Student: The target is glucokinase from Gammaproteobacteria, the enzyme that phosphorylates glucose. The site is a patch of helices and loops on its surface.

The target sequence is: MSKFVADVGGTNIRLAQIENGTLCHIKKYLCSDYKTIGTAIGAYLAEFPEVNFTAGCLGVACPVNGDVISMTNNDWQFSVSQLQAELGLDWLGVINDFTAVAYAVTVLTNQQKEQIGQGHANDFDNIAVFGPGTGLGVKHLTHTSEGWLALDGEGGHVDFAPVDEVDIAIWQFLTDKLGHASAEEVLSGRGLVHIYQAIAKHKGLAAPLDEPADITERALDGSCVLSVATLSQFCKILGSFAGNLALNLGTRGGVYIGGGIAPRFTNFIKQSDFRLRFEAKGRFRDYVACIPTFIITESDHGLIGAMAYLNQNCKG

The starting design, a 63-residue minibinder, is: SRRESVKEMLELAGRLLANNPDRIDLEPTMEQLKVLRAQIAPGDTELQTMVEELMETARRMMQ

Modelled complex:
Amino acid sequence: MSKFVADVGGTNIRLAQIENGTLCHIKKYLCSDYKTIGTAIGAYLAEFPEVNFTAGCLGVACPVNGDVISMTNNDWQFSVSQLQAELGLDWLGVINDFTAVAYAVTVLTNQQKEQIGQGHANDFDNIAVFGPGTGLGVKHLTHTSEGWLALDGEGGHVDFAPVDEVDIAIWQFLTDKLGHASAEEVLSGRGLVHIYQAIAKHKGLAAPLDEPADITERALDGSCVLSVATLSQFCKILGSFAGNLALNLGTRGGVYIGGGIAPRFTNFIKQSDFRLRFEAKGRFRDYVACIPTFIITESDHGLIGAMAYLNQNCKG
Amino acid sequence: SRRESVKEMLELAGRLLANNPDRIDLEPTMEQLKVLRAQIAPGDTELQTMVEELMETARRMMQ
Repeated sequence: MSKFVADVGGTNIRLAQIENGTLCHIKKYLCSDYKTIGTAIGAYLAEFPEVNFTAGCLGVACPVNGDVISMTNNDWQFSVSQLQAELGLDWLGVINDFTAVAYAVTVLTNQQKEQIGQGHANDFDNIAVFGPGTGLGVKHLTHTSEGWLALDGEGGHVDFAPVDEVDIAIWQFLTDKLGHASAEEVLSGRGLVHIYQAIAKHKGLAAPLDEPADITERALDGSCVLSVATLSQFCKILGSFAGNLALNLGTRGGVYIGGGIAPRFTNFIKQSDFRLRFEAKGRFRDYVACIPTFIITESDHGLIGAMAYLNQNCKG
Repeated sequence: SRRESVKEMLELAGRLLANNPDRIDLEPTMEQLKVLRAQIAPGDTELQTMVEELMETARRMMQ
């Protein structure tokens, strides 16, 4: 009774089997090579004709609101119930890609994450997961009698809460430019550019860089003091936001940081004021100081999350 | 304050230069140091000395 998982993006689909609680036979396909998701999955399963696949779980890069899934960044559209029947499966689960990241953190080993600062995770206590990328993903998890439950919300769109004088300058810059300073407008790829521009304006400096990758590269190679100041401030704000998530739902199970941006500069974060800003919660400093913060370093987190969800929710 | 803000940027530049190898492209940092120097009060000997030493160090490191 074999099971498979998939990480379905706009360009690529990655598929794997589950053996003894681990992923194996991981393969990557171009979505454009297959007219439908069913033909892509079917091609993968057909490579293992001696295996009887009875269940699967897909993590998809789009909203999941019902039986019909429409991919945001490619032409694939499908019914979960129809796909399950086409593949001959007893069970098929479909979850959003950041929901898959959230479930992955419940099963990550110490080799798949990097702790920043101190603290100890309490088993089965609430967990926060967030990740700057193109936008800002935010999820909380709580443990119930039925297992882990990822809580809905749009936490990336809350107000940006300034803490120091530079944060106030950033807030004013964004308010002037956009009319509202949300967390996503600072904790994202474009957020790096916003911070860079805001600090430049605040200091009377030129802001010639306009791409997030260029700013981080010049911060990491040390060639541009404005870029270093930008990334340092990003890490401060990252810490403050992580601490707010910890306070909001009492996440003694830890706060996990993923997405496409923060893992690229883990060593910079370790040397930054990230942890100091996480803990800077006034009279609640000791409360958050006990809570660990982690950078997710595992590249297969989407597949792992789909596996964790499947293992928990597939009955039979 | 403005003075404290400038001093923080100069201290950051100092750490940046201390941790970089020679012959790195520091033109962005050099341009930023020139602008920061113009913001230092004429009688502020401490910050005037700091920025001039940083600019000289950066120039040598680019050679």

How do they meet?

Tutor: Every structure and outcome here is computed rather than measured. The binder's first helix lays Met9, Leu12 and Leu16 over a hydrophobic patch formed by target Val225, Val228 and Ala229. In the following loop, binder Asp25 pairs with target Arg218, and the second helix runs past target Ser223 and Cys224 toward Leu205. Each step makes a substitution in the parent sequence, meaning the best design so far.

Student: What does Pro28Glu do to target engagement?

Tutor: Engagement is probably much weaker. Binder Pro28, in the second helix, rests against target Cys224, whereas the glutamate variant has no reliably predicted placement. Trading a rigid ring for a flexible, charged side chain may remove support that this particular parent needs. Proline stays.

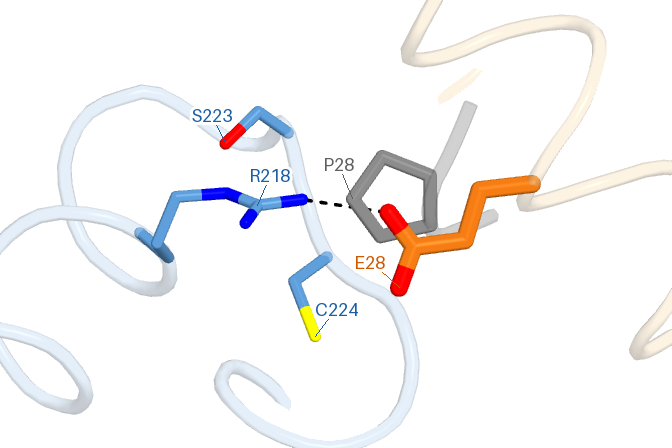
Pro28Glu is shown with the old side chain in gray, the new one in orange, and target Arg218, Ser223 and Cys224 in blue. Only one of the repeated predictions is pictured each time, with dashes for its possible hydrogen bonds; the text counts only contacts that most of the models share.

Student: Where does Leu12Ile land relative to the parent sequence?

Tutor: Below it, by prediction. Binder Leu12, in the first helix, nestles against target Val225, Val228 and Ala229. With isoleucine, the binding arrangement becomes uncertain. Isoleucine is also hydrophobic, but it branches closer to the backbone, which may suit both the helix and the patch less well. Leucine is kept.

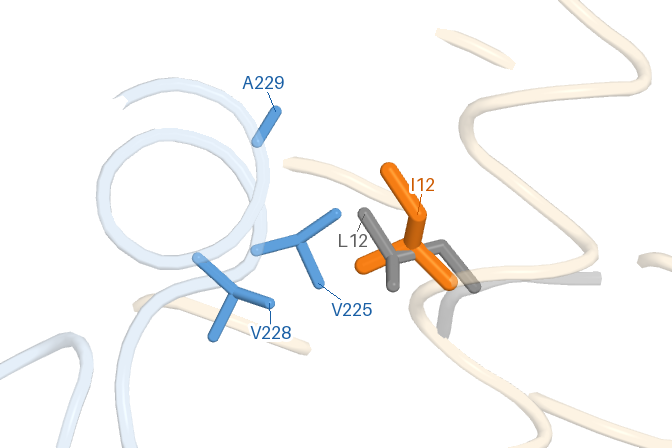
Leu12Ile is shown with target Val225, Val228 and Ala229.

Student: How does Gln32Glu change affinity?

Tutor: It probably lowers it, so glutamine remains. From the second helix, binder Gln32 touches target Leu205 and hydrogen-bonds to the backbone of Val225 and Leu226. The variant cannot be placed with confidence. Glutamate has a similar shape, but it lacks the amide's hydrogen-bond donor, and its charge may be costly among these nonpolar side chains.

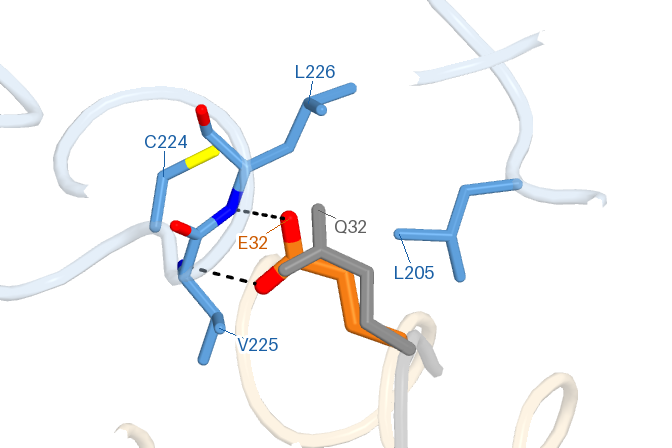
Gln32Glu is shown with target Leu205, Cys224, Val225 and Leu226.

Student: Would Ser5Tyr hurt how this binder sticks?

Tutor: Yes, it's predicted to hurt badly. Binder Ser5, in the first helix, hydrogen-bonds to target Lys203, and no dependable complex emerges with tyrosine. The hydroxyl survives, but at the end of a large ring that may not fit there. Serine stays.

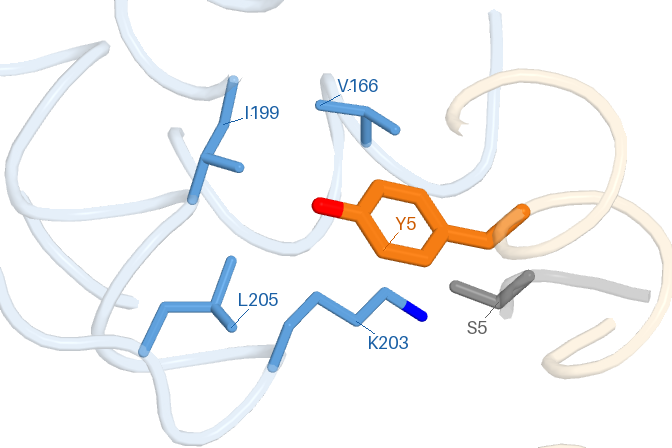
Ser5Tyr is shown with target Val166, Ile199, Lys203 and Leu205.

Student: Explain briefly how Leu26Gly changes binding.

Tutor: It sharply erodes predicted binding and is dropped. Binder Leu26, early in the second helix, leans on target Ser223, while the variant's position is unresolved. Glycine removes the side chain and frees the backbone, so it may both cost packing and loosen the helix.

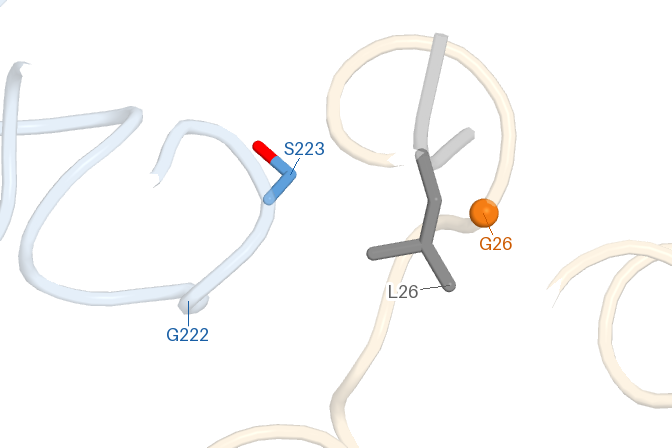
Leu26Gly is shown with target Gly222 and Ser223.

Student: Predict the consequence of Ala58Val for engagement.

Tutor: Probably stronger engagement, and Val58 enters the parent sequence. This position in the binder's third helix has no lasting target contact with either residue. Elsewhere, binder Ala13 now meets target Val225, binder Arg23 meets target Asp221, and binder Asp25 gains a backbone-to-backbone hydrogen bond with target Ser223. Binder Met9 and Asn20 lose their respective contacts with target Val225 and Gly222. The larger valine may adjust how the binder's helices sit together, though that is an inference.

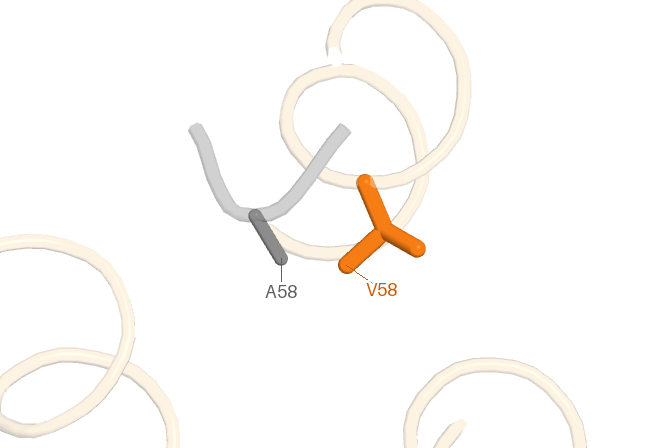
Ala58Val is shown, with no target residue close enough to draw.

Student: Where does Val35Gln land against the parent sequence?

Tutor: It is predicted to fall below it, so valine stays. Binder Val35, in the second helix, lies against target Leu205. Glutamine keeps that contact and hydrogen-bonds to the backbone of target Ala206. Binder Ser5 also gains a backbone hydrogen bond to target Lys203, and binder Leu36 reaches target Leu205. These gains don't explain the decline. Perhaps a nonpolar side chain simply suits the leucine better.

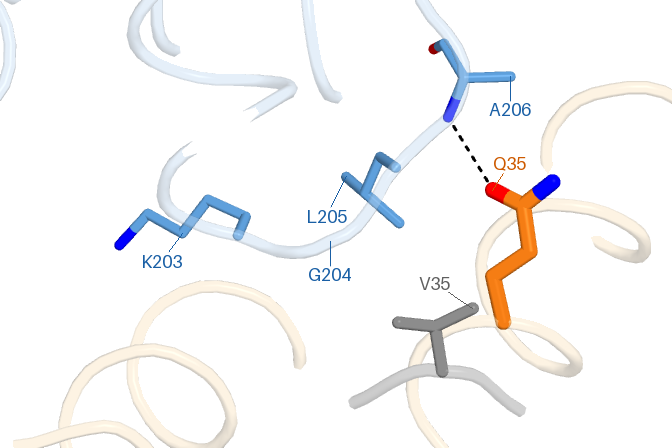
Val35Gln is shown with target Lys203, Gly204, Leu205 and Ala206.

Student: How does Asp25Pro affect affinity?

Tutor: It probably lowers it greatly. In the binder's loop, Asp25 makes a salt bridge with target Arg218, and both touches Ser223 and hydrogen-bonds to its backbone. The proline variant has no trustworthy placement. Proline lacks the charge and the backbone NH, and it restricts the loop's shape, any of which could matter. Aspartate is retained.

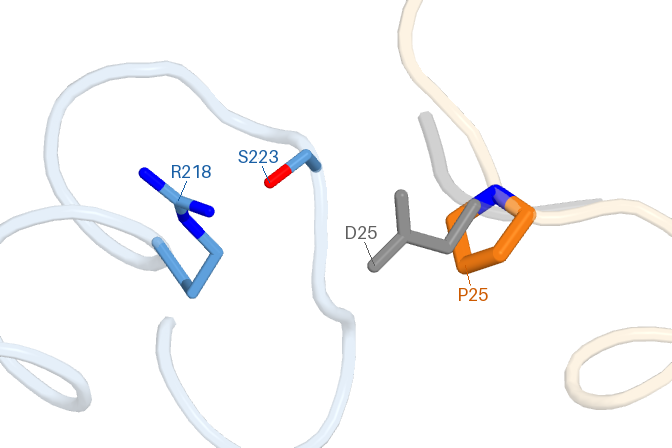
Asp25Pro is shown with target Arg218 and Ser223.

Student: Would Arg23Lys hurt the binder's hold?

Tutor: No, it's expected to help, and Lys23 is carried forward. Arg23 in the binder's loop rests on target Asp221, while lysine only grazes Asp221 and Ser223. Binder Met9 also regains target Val225. The positive charge is unchanged, so the smaller end group may let the loop settle more comfortably.

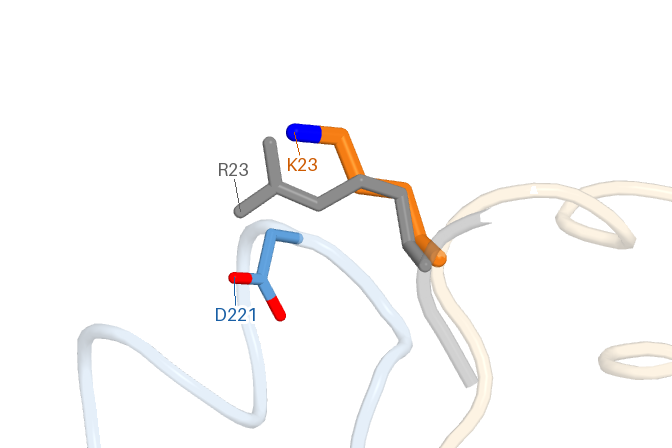
Arg23Lys is shown with target Asp221.

Student: How does Pro28Glu change binding in this parent sequence?

Tutor: It boosts predicted binding, and Glu28 is adopted. Here binder Pro28 has no persistent target contact, and glutamate forms a salt bridge with target Arg218, although binder Met9 loses target Val225 again. The same substitution fares very poorly in the starting design, where proline touches target Cys224. With Val58 and Lys23 present, the binder may sit so that proline is dispensable and glutamate can reach the arginine. A substitution's effect can depend on the sequence around it.

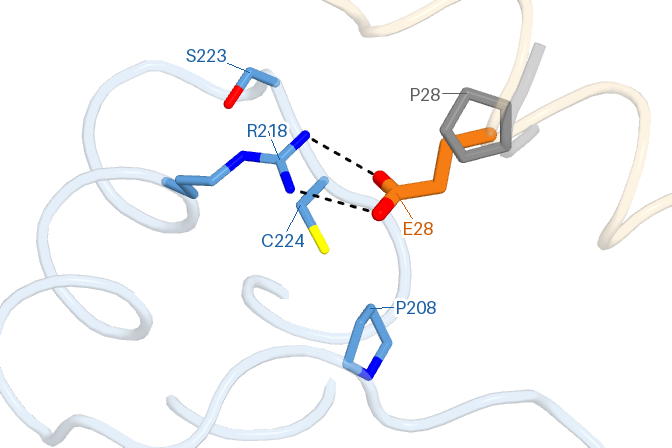
Pro28Glu is shown with target Pro208, Arg218, Ser223 and Cys224.

Student: What follows for engagement from Lys23Tyr?

Tutor: Probably far weaker engagement, so lysine remains. Both residues merely brush target Asp221 and Ser223, with tyrosine also skimming Gly222, so the contacts hardly explain the drop. Losing a positive charge near the target's aspartate, or fitting a ring into the binder's loop, might be responsible.

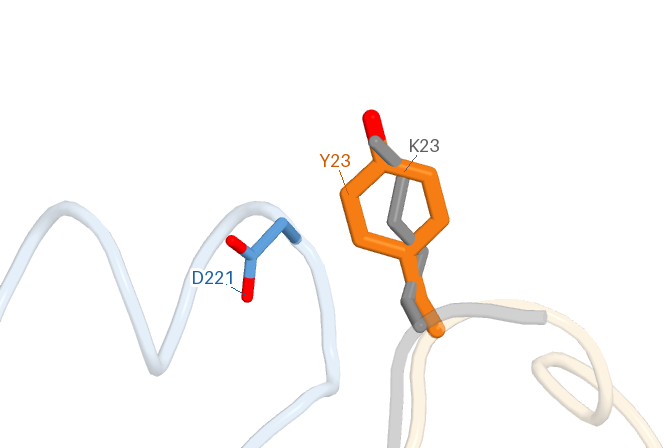
Lys23Tyr is shown with target Asp221.

Student: Where does Ile24Ser stand relative to the parent sequence?

Tutor: Far below it in the predictions, and it is discarded. Binder Ile24, in the loop, makes only glancing contact with target Gly222, Ser223 and Val225, yet the serine variant has no well-defined binding arrangement. Isoleucine's hydrophobic bulk may support the loop that presents binder Asp25.

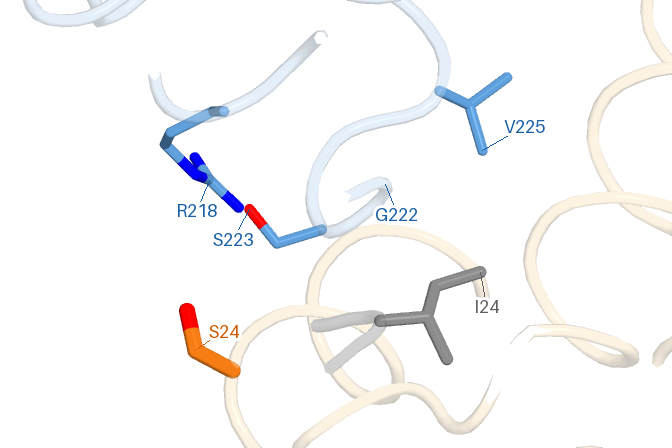
Ile24Ser is overlaid on the parent's pose, with target Arg218, Gly222, Ser223 and Val225.

Student: How does Met50Glu change affinity?

Tutor: It probably leaves it about the same. Neither residue, in the binder's third helix, holds a contact with the target. Binder Leu16 picks up target Gly222 without evident benefit, and the parent sequence keeps methionine.

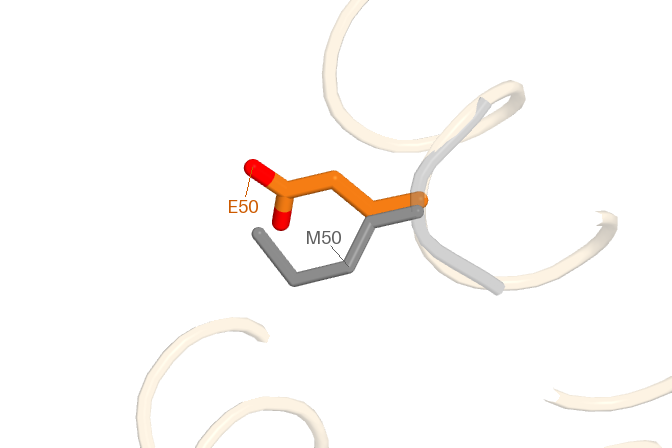
Met50Glu is shown, with no target residue near enough to include.

Student: Would Ile24Thr hurt how the binder sticks?

Tutor: Yes, it's predicted to hurt a great deal, so isoleucine stays. Its light contacts with target Gly222, Ser223 and Val225 give way to an uncertain complex. Threonine branches as isoleucine does, but is smaller and polar. Together with the serine step, this suggests that the position needs nonpolar bulk and that branching alone is insufficient.

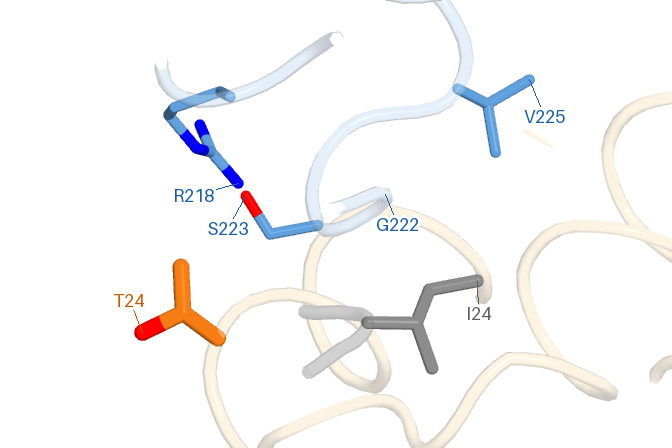
Ile24Thr is overlaid on the parent's pose, with target Arg218, Gly222, Ser223 and Val225.

Student: Briefly, what does Arg15Phe do to binding?

Tutor: It leaves predicted binding roughly as is, and arginine is kept. Although position 15 lies in the binder's first helix, neither side chain steadily engages the target. Binder Asn20 gains a hydrogen bond to the backbone of target Asp221, with no clear advantage.

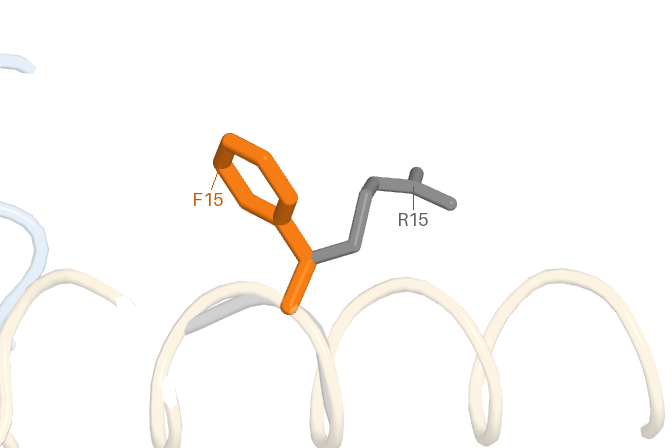
Arg15Phe is shown, with no target residue within drawing range.

Student: Predict the effect of Glu28Trp on engagement.

Tutor: Probably much weaker engagement. Binder Glu28 pairs with target Arg218, whereas tryptophan lies against target Pro208 and Cys224. The ring's packing apparently cannot make up for the salt bridge, and its bulk may be awkward too. Glutamate stays.

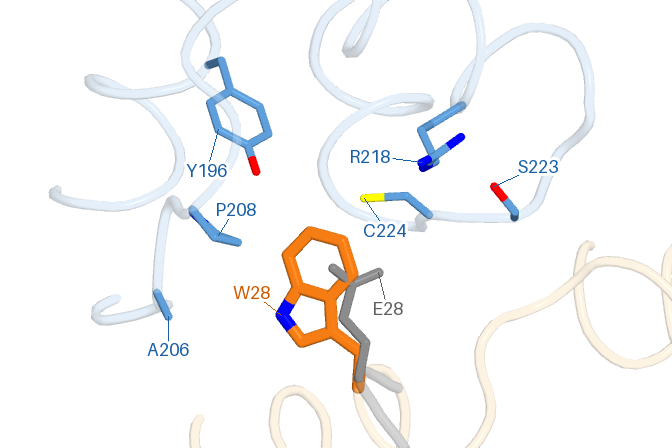
Glu28Trp is shown with target Tyr196, Ala206, Pro208, Arg218, Ser223 and Cys224.

Student: Where does Asp25His land relative to the parent sequence?

Tutor: Below it, as modelled, so aspartate remains. Histidine preserves the binder's backbone hydrogen bond with target Ser223 but loses the salt bridge to target Arg218, suggesting that the charge matters. Keeping the backbone bond may be why the setback is milder than with proline, though those steps have different parents.

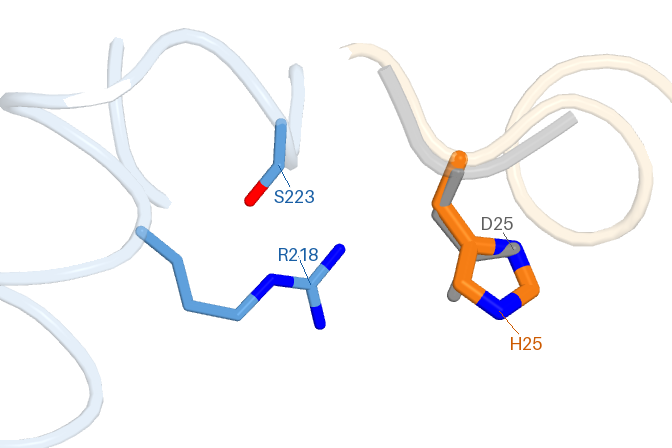
Asp25His is shown with target Arg218 and Ser223.

Student: Which design is best overall?

Tutor: The one carrying Arg23Lys, Pro28Glu and Ala58Val. It is predicted to bind far better than the starting design, and its interface is confidently modelled.

Its sequence is: SRRESVKEMLELAGRLLANNPDKIDLEETMEQLKVLRAQIAPGDTELQTMVEELMETVRRMMQ

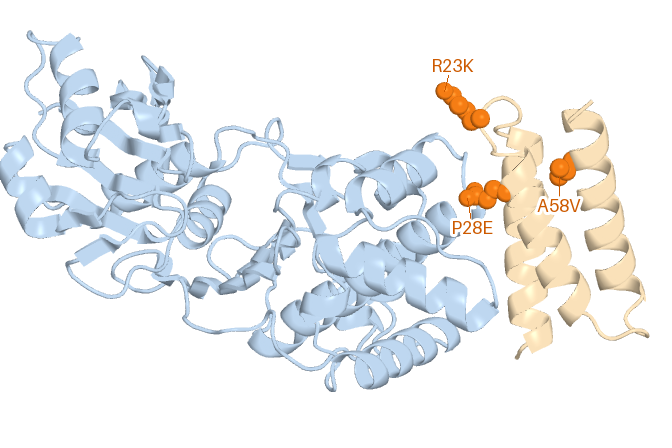
The whole final complex is shown with the target in pale blue, the binder in pale orange, and side chains that differ from the start as orange spheres.

Student: What does this target want from a binder?

Tutor: The predictions favor hydrophobic packing bordered by polar contacts. Binder Leu12, Ala13 and Leu16 cover the target's Val225, Val228 and Ala229 patch, with leucine preferred over isoleucine at 12. Binder Gln32, Val35 and Leu36 gather around target Leu205, where a neutral amide suits 32 and a compact nonpolar residue suits 35. The binder's small Ser5 and its Gln39 hydrogen-bond to target Lys203.

They also favor acidic partners for target Arg218: binder Asp25, whose backbone also bonds to target Ser223, and binder Glu28, which helps with Val58 and Lys23 in place but not in the starting design. Binder residues with little direct contact matter too, with lysine favored at 23, isoleucine at 24 and valine at 58.

Within the binder, the predictions argue against the large aromatics tried at 5, 23 and 28, small polar residues at 24, glycine at 26, a negative charge at 32, and giving up the acid at 25.